# Mutations in a minibinder against barnase inhibitor

The target is barnase inhibitor from Pseudomonadota.

Target sequence: MRTVHVDGTKIKDWASFFDEFSSAFGFPDFFGRNMDAWIDCMTNLDEEFSSVYVQPGELVCVALDGAAEFKERCPDQFQAFVESAAFVNWRRLEIGEPAILVLSFNV

Starting binder sequence: MIKAEVKKLGDGLYFVKIYDDETGEEIMWLLLPHSDTDDEKEIEEKLKENIEILKKIFKKILKKR

Here is the predicted structure of the unmutated complex.
């Protein structure tokens, strides 16, 4: 299992949400900066174009630091994060791939 | 109904599986570190609060699915 930390204390809006995830996971320069694009990038963390290299069947732990502060300041972004993480795993299961995301935070 | 299965891993780490008990479908897995407090009651209360927040979110999206 590989753990990637996202600094929730730096997220104050949608732009900084996408900045922090893009930086932490090494999203490609053509990243569309919307939640559909976020889901696509996270669904493909076992592919070469992200800086996160995991083997098939290996899990990625998304460790959201400062999660309580982030949730209070950015409730919409927090809810989208949790919902979209579930959609990533469901999308993979629908096409016969193993789930890839585990979440770690304390709100 | 959305349920949570909790397993204490040791060293203050908890593995949590959130699932739908009607379909058996697994929804999400969490690794929750213990807080900085040594109070086991506070740790359990915080764990329960996080789980309830997640259950509410996942219950909402299951209805949309």
């Amino acid at each position: 299992m590989r753990t990637v930390h996202v600094d929730g204390t730096k997220i104050k809006d949608w732009a900084s949400f996408f900045d922090e995830f893009s930086s932490a996971f090494g999203f490609p320069d053509f990243f569309g900066r919307n939640m559909d694009a976020w889901i696509d990038c996270m669904t493909n963390l076992d592919e070469e174009f992200s800086s996160v290299y995991v083997q098939p069947g290996e899990l990625v732990c998304v460790a959201l630091d400062g999660a309580a502060e982030f949730k209070e300041r950015c409730p919409d972004q927090f809810q989208a994060f949790v919902e979209s993480a579930a959609f990533v795993n469901w999308r993979r299961l629908e096409i016969g791939e193993p789930a890839i995301l585990v979440l770690s935070f304390n709100v | 109904m959305i349920k949570a299965e909790v397993k204490k891993l040791g060293d203050g780490l908890y593995f949590v599986k959130i699932y739908d008990d009607e379909t058996g479908e697994e929804i999400m897995w969490l690794l929750l570190p213990h807080s900085d407090t040594d109070d086991e009651k506070e740790i359990e209360e915080k764990l329960k609060e996080n789980i309830e927040i997640l259950k509410k979110i996942f219950k909402k999206i299951l209805k949309k699915r």

All structures and outcomes described here are computed predictions, and none rests on a binding measurement.

## L32Q/K46Y/L54R/F58Y

In the binder's helix, K46 contacts target N106 and V107, L54 lies against target V82 and F105, and F58 covers target V82 and A86. Binder loop residue L32 grazes target F105. Per the model, binding after these mutations moves sharply downward from the starting design, which remains the running best. No reliable pose emerges. Placing a charged arginine against nonpolar side chains is one plausible cause.

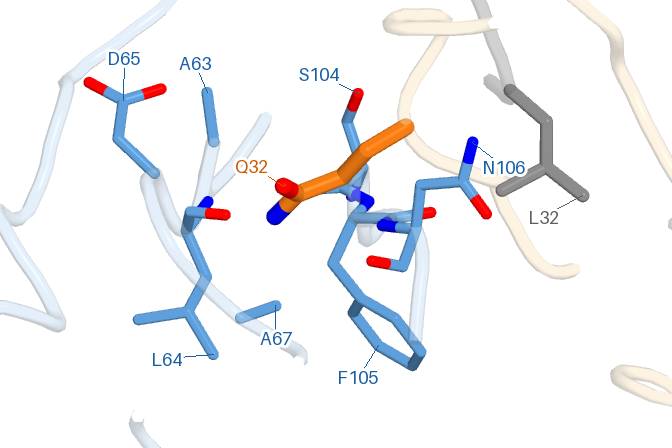
L32Q overlaid on the earlier pose, with the old side chain gray, the new one orange and target residues, including S104, F105 and N106, blue. These views use one predicted model apiece and draw its polar contacts as dashes; some don't hold up in repeat predictions, and the text doesn't count them.

## M28R/W29G/L32T/I57A

On the binder's third strand, M28 contacts target A85, A86 and L103, while W29 meets target A99 and V102 and pairs its backbone with target L103. Binder L32 skims target F105, and helical I57 rests on target V82 and E83. With these mutations, the predicted association seems to deteriorate greatly, and the variant is dropped. Its placement is uncertain, but glycine removes a large side chain and favors strands poorly, so the pairing may suffer.

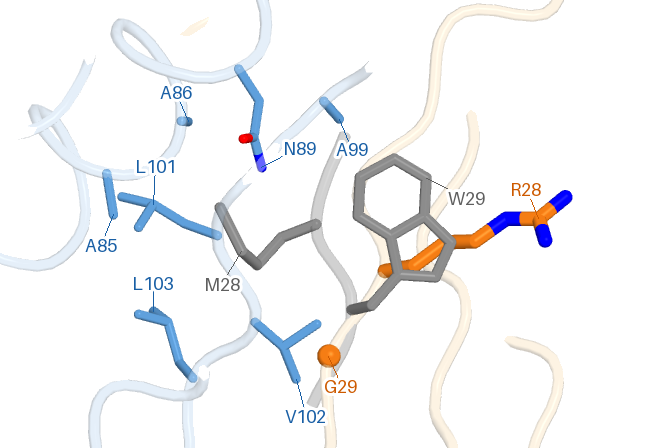
M28R and W29G overlaid on the earlier pose, near target A85, A86, V102 and L103.

## I27N/W29S/S35I/N50Q

Binder strand residues I27 and W29 touch target W90 and the A99/V102 patch, respectively. Loop residue S35 brushes target N106, and helical N50 hydrogen-bonds to target N106 and V107. This variant is predicted to lose much of its affinity and is discarded. The model cannot place it reliably, perhaps because two hydrophobic strand residues become small and polar.

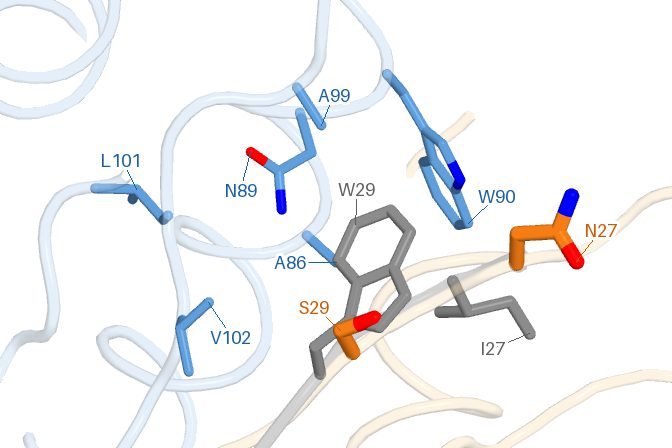
W29S and I27N overlaid on the earlier pose, near target W90, A99 and V102.

## L30M/L62I

Binder L30, on the third strand, contacts target L103, and L62, late in the helix, contacts target W90. The binder bearing L30M/L62I is predicted to underperform the running best by a wide margin and is not kept. No dependable complex is found. Both mutations preserve hydrophobicity, which suggests that shape matters at one or both sites.

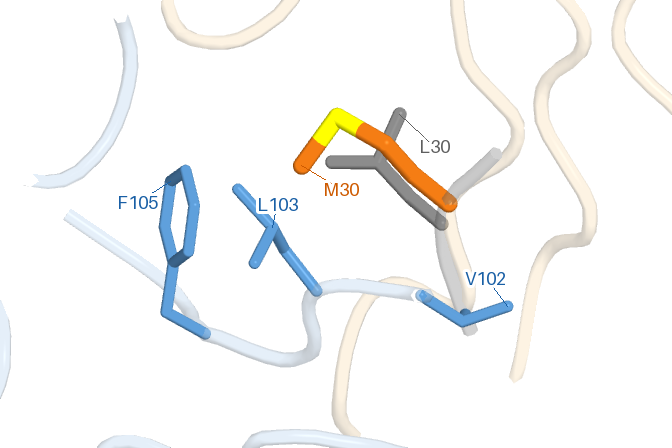
L30M beside target V102, L103 and F105.

## L30I/L54N/I57V/F58M

Binder L30 touches target L103, while helix residues L54, I57 and F58 surround target V82. Per the model, binding after these mutations falls far below the running best, which stands. The bound arrangement is unresolved. A polar asparagine and smaller neighbors may cover the nonpolar surface around target V82 poorly.

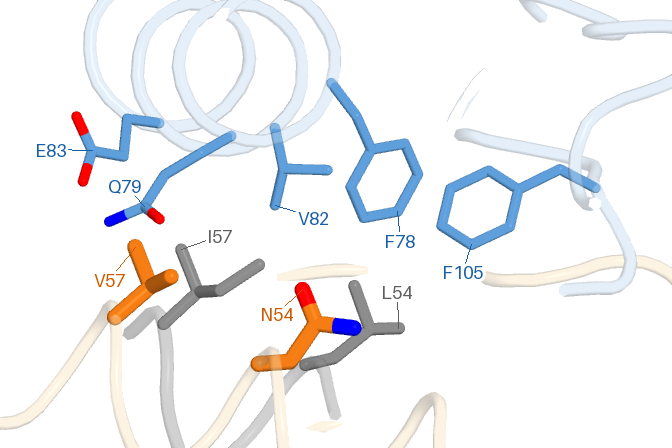
I57V and L54N overlaid on the earlier pose, near target F78, V82, E83 and F105.

## L54E/F58W

Binder L54 and F58 share target V82 and reach target F105 and A86, respectively. With L54E/F58W, the modelled association seems to deteriorate severely, and the starting design is retained. There is no trustworthy pose to inspect. Burying a carboxylate could be costly, as could fitting in a larger ring, and the pair does not separate these effects.

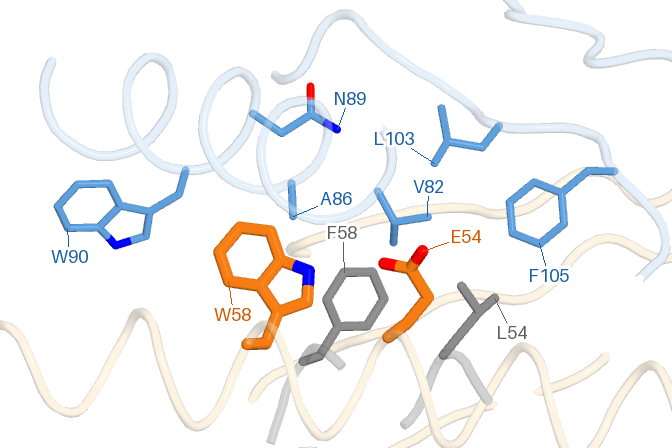
F58W and L54E near target V82, A86, W90 and F105.

## W29L/N50Q/F58L

Binder W29 lies on target A99 and V102, N50 hydrogen-bonds to target N106 and V107, and F58 meets target V82 and A86. The W29L/N50Q/F58L variant gains predicted affinity and becomes the running best.

The binder repositions. Its L29 now faces target V82 and A86, Q50 hydrogen-bonds to the backbone of target F105, and L58 keeps target V82. Binder L30 pairs with the backbone of target L103 and joins binder L13 against target V102, while binder I27 and M28 lose packing on the target helix. The strand appears to settle into a different register, although no single mutation can be credited.

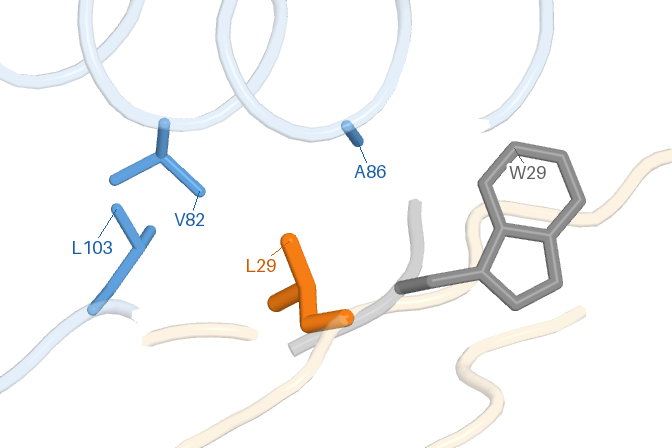
W29L near target V82, A86 and L103, with the old binder overlaid on the new pose.

## P33L/I53Y/L58K

Binder loop residue P33 has no stable target contact. In the helix, I53 touches target K71 and V107, and L58 touches target V82. The binder bearing these mutations is expected to fall well short of the running best and is set aside. No convincing pose results, possibly because lysine brings charge to a nonpolar contact or tyrosine crowds its site.

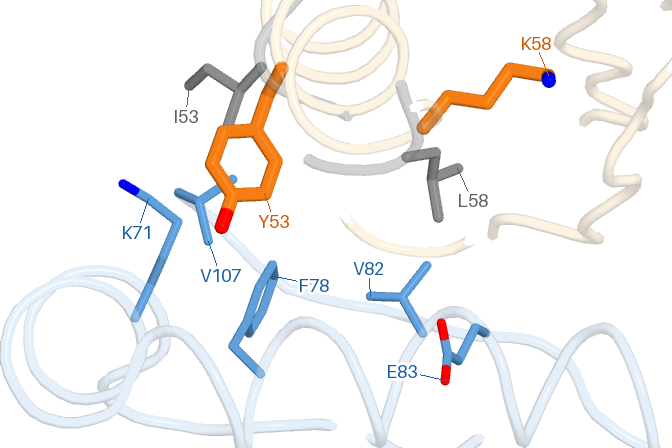
I53Y and L58K overlaid on the earlier pose, near target K71, V82 and V107.

## P33Q/Q50T/L58I

Binder P33 makes no lasting contact, Q50 bonds to the backbone of target F105 and lies against F105 and V107, and L58 meets target V82. Per the model, binding after these mutations moves steeply downward, leaving the running best unchanged.

In a shifted pose, binder Q33 forms backbone hydrogen bonds with target F105 and V107, but T50 retains only target V107 and I58 merely grazes target A86. Binder L29 pairs with target L103 while L13 and L30 leave target V102. This suggests a slide toward the original register that the new bonds do not offset.

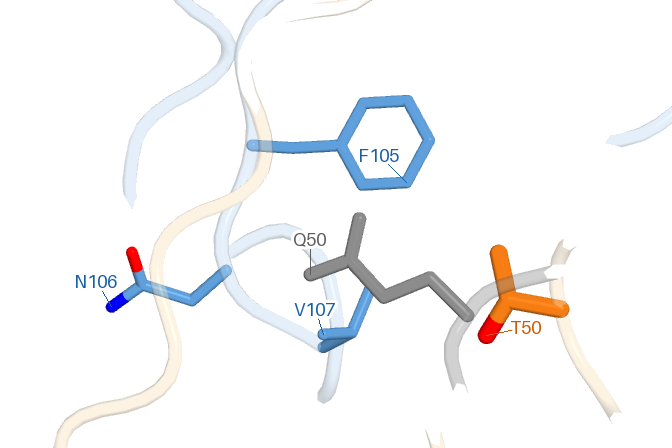
Q50T beside target F105, N106 and V107.

## L30N/L31V/L58F

Binder L30 covers target V102 and pairs with target L103, L31 lightly touches both, and L58 contacts target V82. With L30N/L31V/L58F, the computed association seems to weaken drastically, and the mutations are dropped. The pose is indeterminate. Asparagine is probably a poor partner for target V102, though the other mutations may contribute.

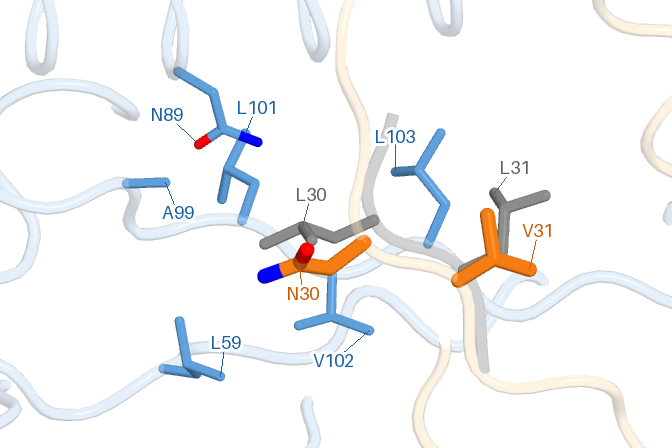
L30N and L31V near target L101, V102 and L103.

## L30T/P33E/K60Y

Binder L30 sits on target V102, P33 lacks a consistent partner, and helical K60 just reaches target Q79. This variant loses a great deal of predicted affinity and is not carried forward. The model settles on no clear complex. Threonine generally suits strands, so any cost at position 30 more likely reflects reduced nonpolar coverage.

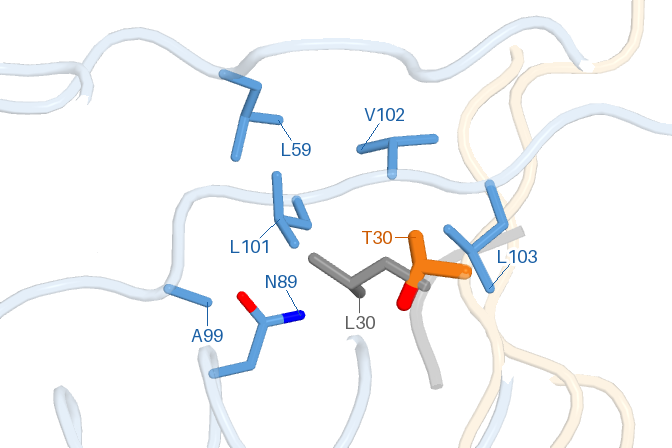
L30T overlaid on the earlier pose, near target A99, V102 and L103.

## M28S/Q50N

Binder M28 now only skims target A86 and W90, while Q50 engages target F105 and V107. The binder bearing M28S/Q50N is predicted to outperform the running best and replaces it.

Binder S28 stays marginal, brushing target A86. The restored N50 hydrogen-bonds to target N106 and the backbone of target V107. The backbone of binder H34 also gains a bond to target N106, as binder K46 loses one. The shorter amide may suit the target's tail in this pose, but its effect is not isolated from that of M28S.

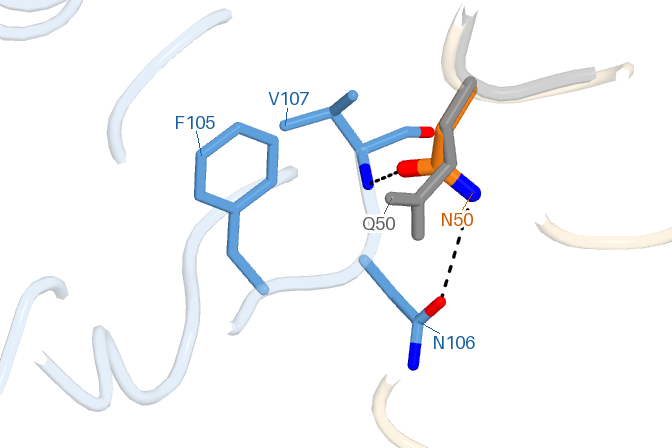
Q50N beside target F105, N106 and V107.

## L13F/L30F/L31F/N50I

Binder L13, on the second strand, shares target V102 with L30. Binder L31 grazes target V102 and L103, and N50 bonds to the target's tail. Per the model, binding after these mutations drops far below the running best, which is retained.

The pose shifts, with binder F13 on target M1 and V102, F30 still on V102, and F31 and I50 on target F105. The hydrogen bonds from binder positions 34 and 50 disappear, and L29 leaves target V82. Added hydrophobic bulk apparently cannot make up for these losses.

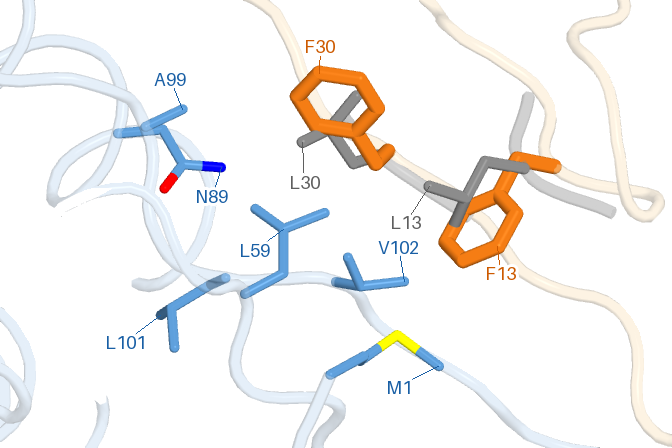
L30F and L13F near target M1, L59 and V102.

## L13A/L29F

Binder L13 contacts target V102, and L29 contacts target V82 and A86. With L13A/L29F, the predicted association seems to deteriorate substantially, so neither is kept. Binder F29 has the same partners as the leucine, whereas A13 has no stable target contact. Uncovering target V102 is the simplest explanation, although a poor phenylalanine fit cannot be excluded.

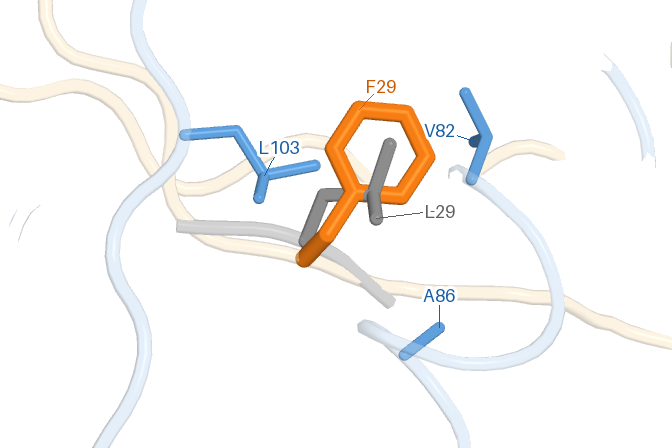
L29F beside target V82, A86 and L103.

## H34E/N50Y

The backbone of binder loop residue H34 bonds to target N106, and N50 bonds to target N106 and V107. The H34E/N50Y variant suffers a large loss of predicted affinity and is discarded.

Binder E34 only brushes target S104 to N106, while Y50 lies against target F105 and bonds to its backbone. Binder L29 and L54 lose target V82, and L54 also loses target F78, despite new strand contacts with target A85, A86 and L103. The bulky tyrosine may disturb the seating of the binder's helix.

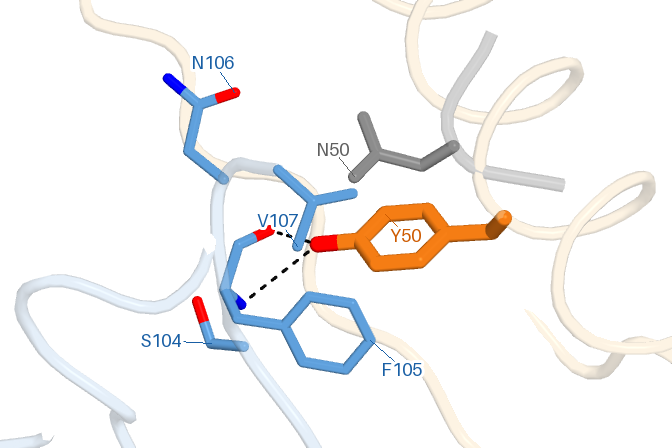
N50Y beside target S104, F105, N106 and V107.

## E25F/L29W/I53V/K59E

Binder E25, on the third strand, and K59, in the helix, have no persistent target contacts. Binder L29 meets target V82 and A86, and I53 meets target K71 and V107. The binder bearing these mutations is predicted to outperform the running best and takes its place.

Binder W29 keeps both partners, adds target L103 and hydrogen-bonds to the backbone of target V82, which a leucine side chain cannot do. Binder V53 nestles among target F78, F105 and V107, L32 reaches target C61, and H34 gains a bond to target N106. Binder N50 exchanges its earlier bonds for one to the backbone of target F105. Since F25 and E59 still lack steady contacts, W29 and V53 are the likelier contributors, though neither is tested alone.

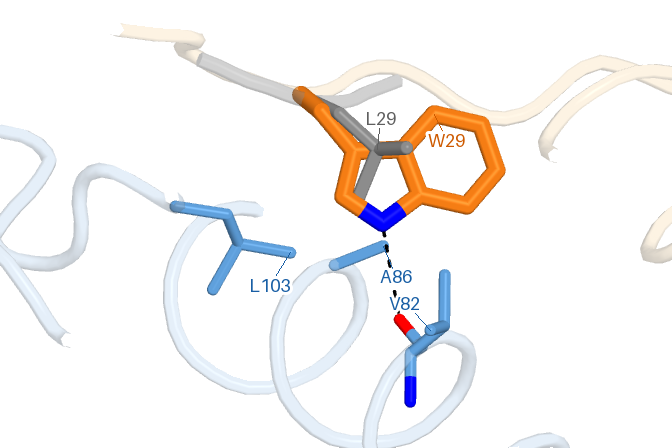
L29W beside target V82, A86 and L103.

## E25F/M28S/I53V/F58L/K59E and the target's preferences

The last variant is the overall best, with a confidently modelled interface and far better predicted binding than the start. It carries E25F/M28S/I53V/F58L/K59E, while W29 and N50 have returned to their original identities with different contacts.

Final binder sequence: MIKAEVKKLGDGLYFVKIYDDETGFEISWLLLPHSDTDDEKEIEEKLKENIEVLKKILEKILKKR

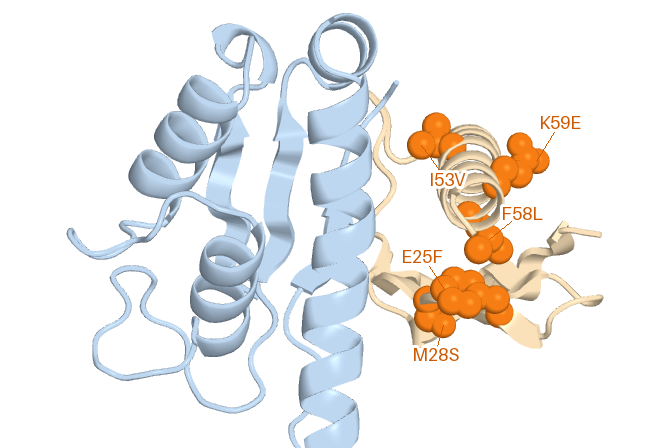
The final complex, with the target pale blue, the binder pale orange and side chains that differ from the start as orange spheres.

The predictions favor a binder that pairs with the backbone of target L103 through L30 and L32, and covers target V102 with leucines at positions 13 and 30. Tryptophan suits position 29, offering a broad nonpolar face to target V82, A86 and L103 along with a hydrogen-bond donor. At the target's tail, from S104 to N106, the favored partners are the binder's hydrogen-bonding H34 and N50, with K46 alongside.

On the binder's helix, the predictions favor aliphatic V53 and I57 against the patch formed by target F78, V82 and F105. Binder I61 rests on target E83, and K60 forms a salt bridge with target D76.

The changes to avoid are charge at binder positions 54 and 58, replacement of L13 or L30, very small residues at 29, and loss of the amide at 50. Each appears only in combination with other mutations, so these are patterns in the predictions rather than isolated effects.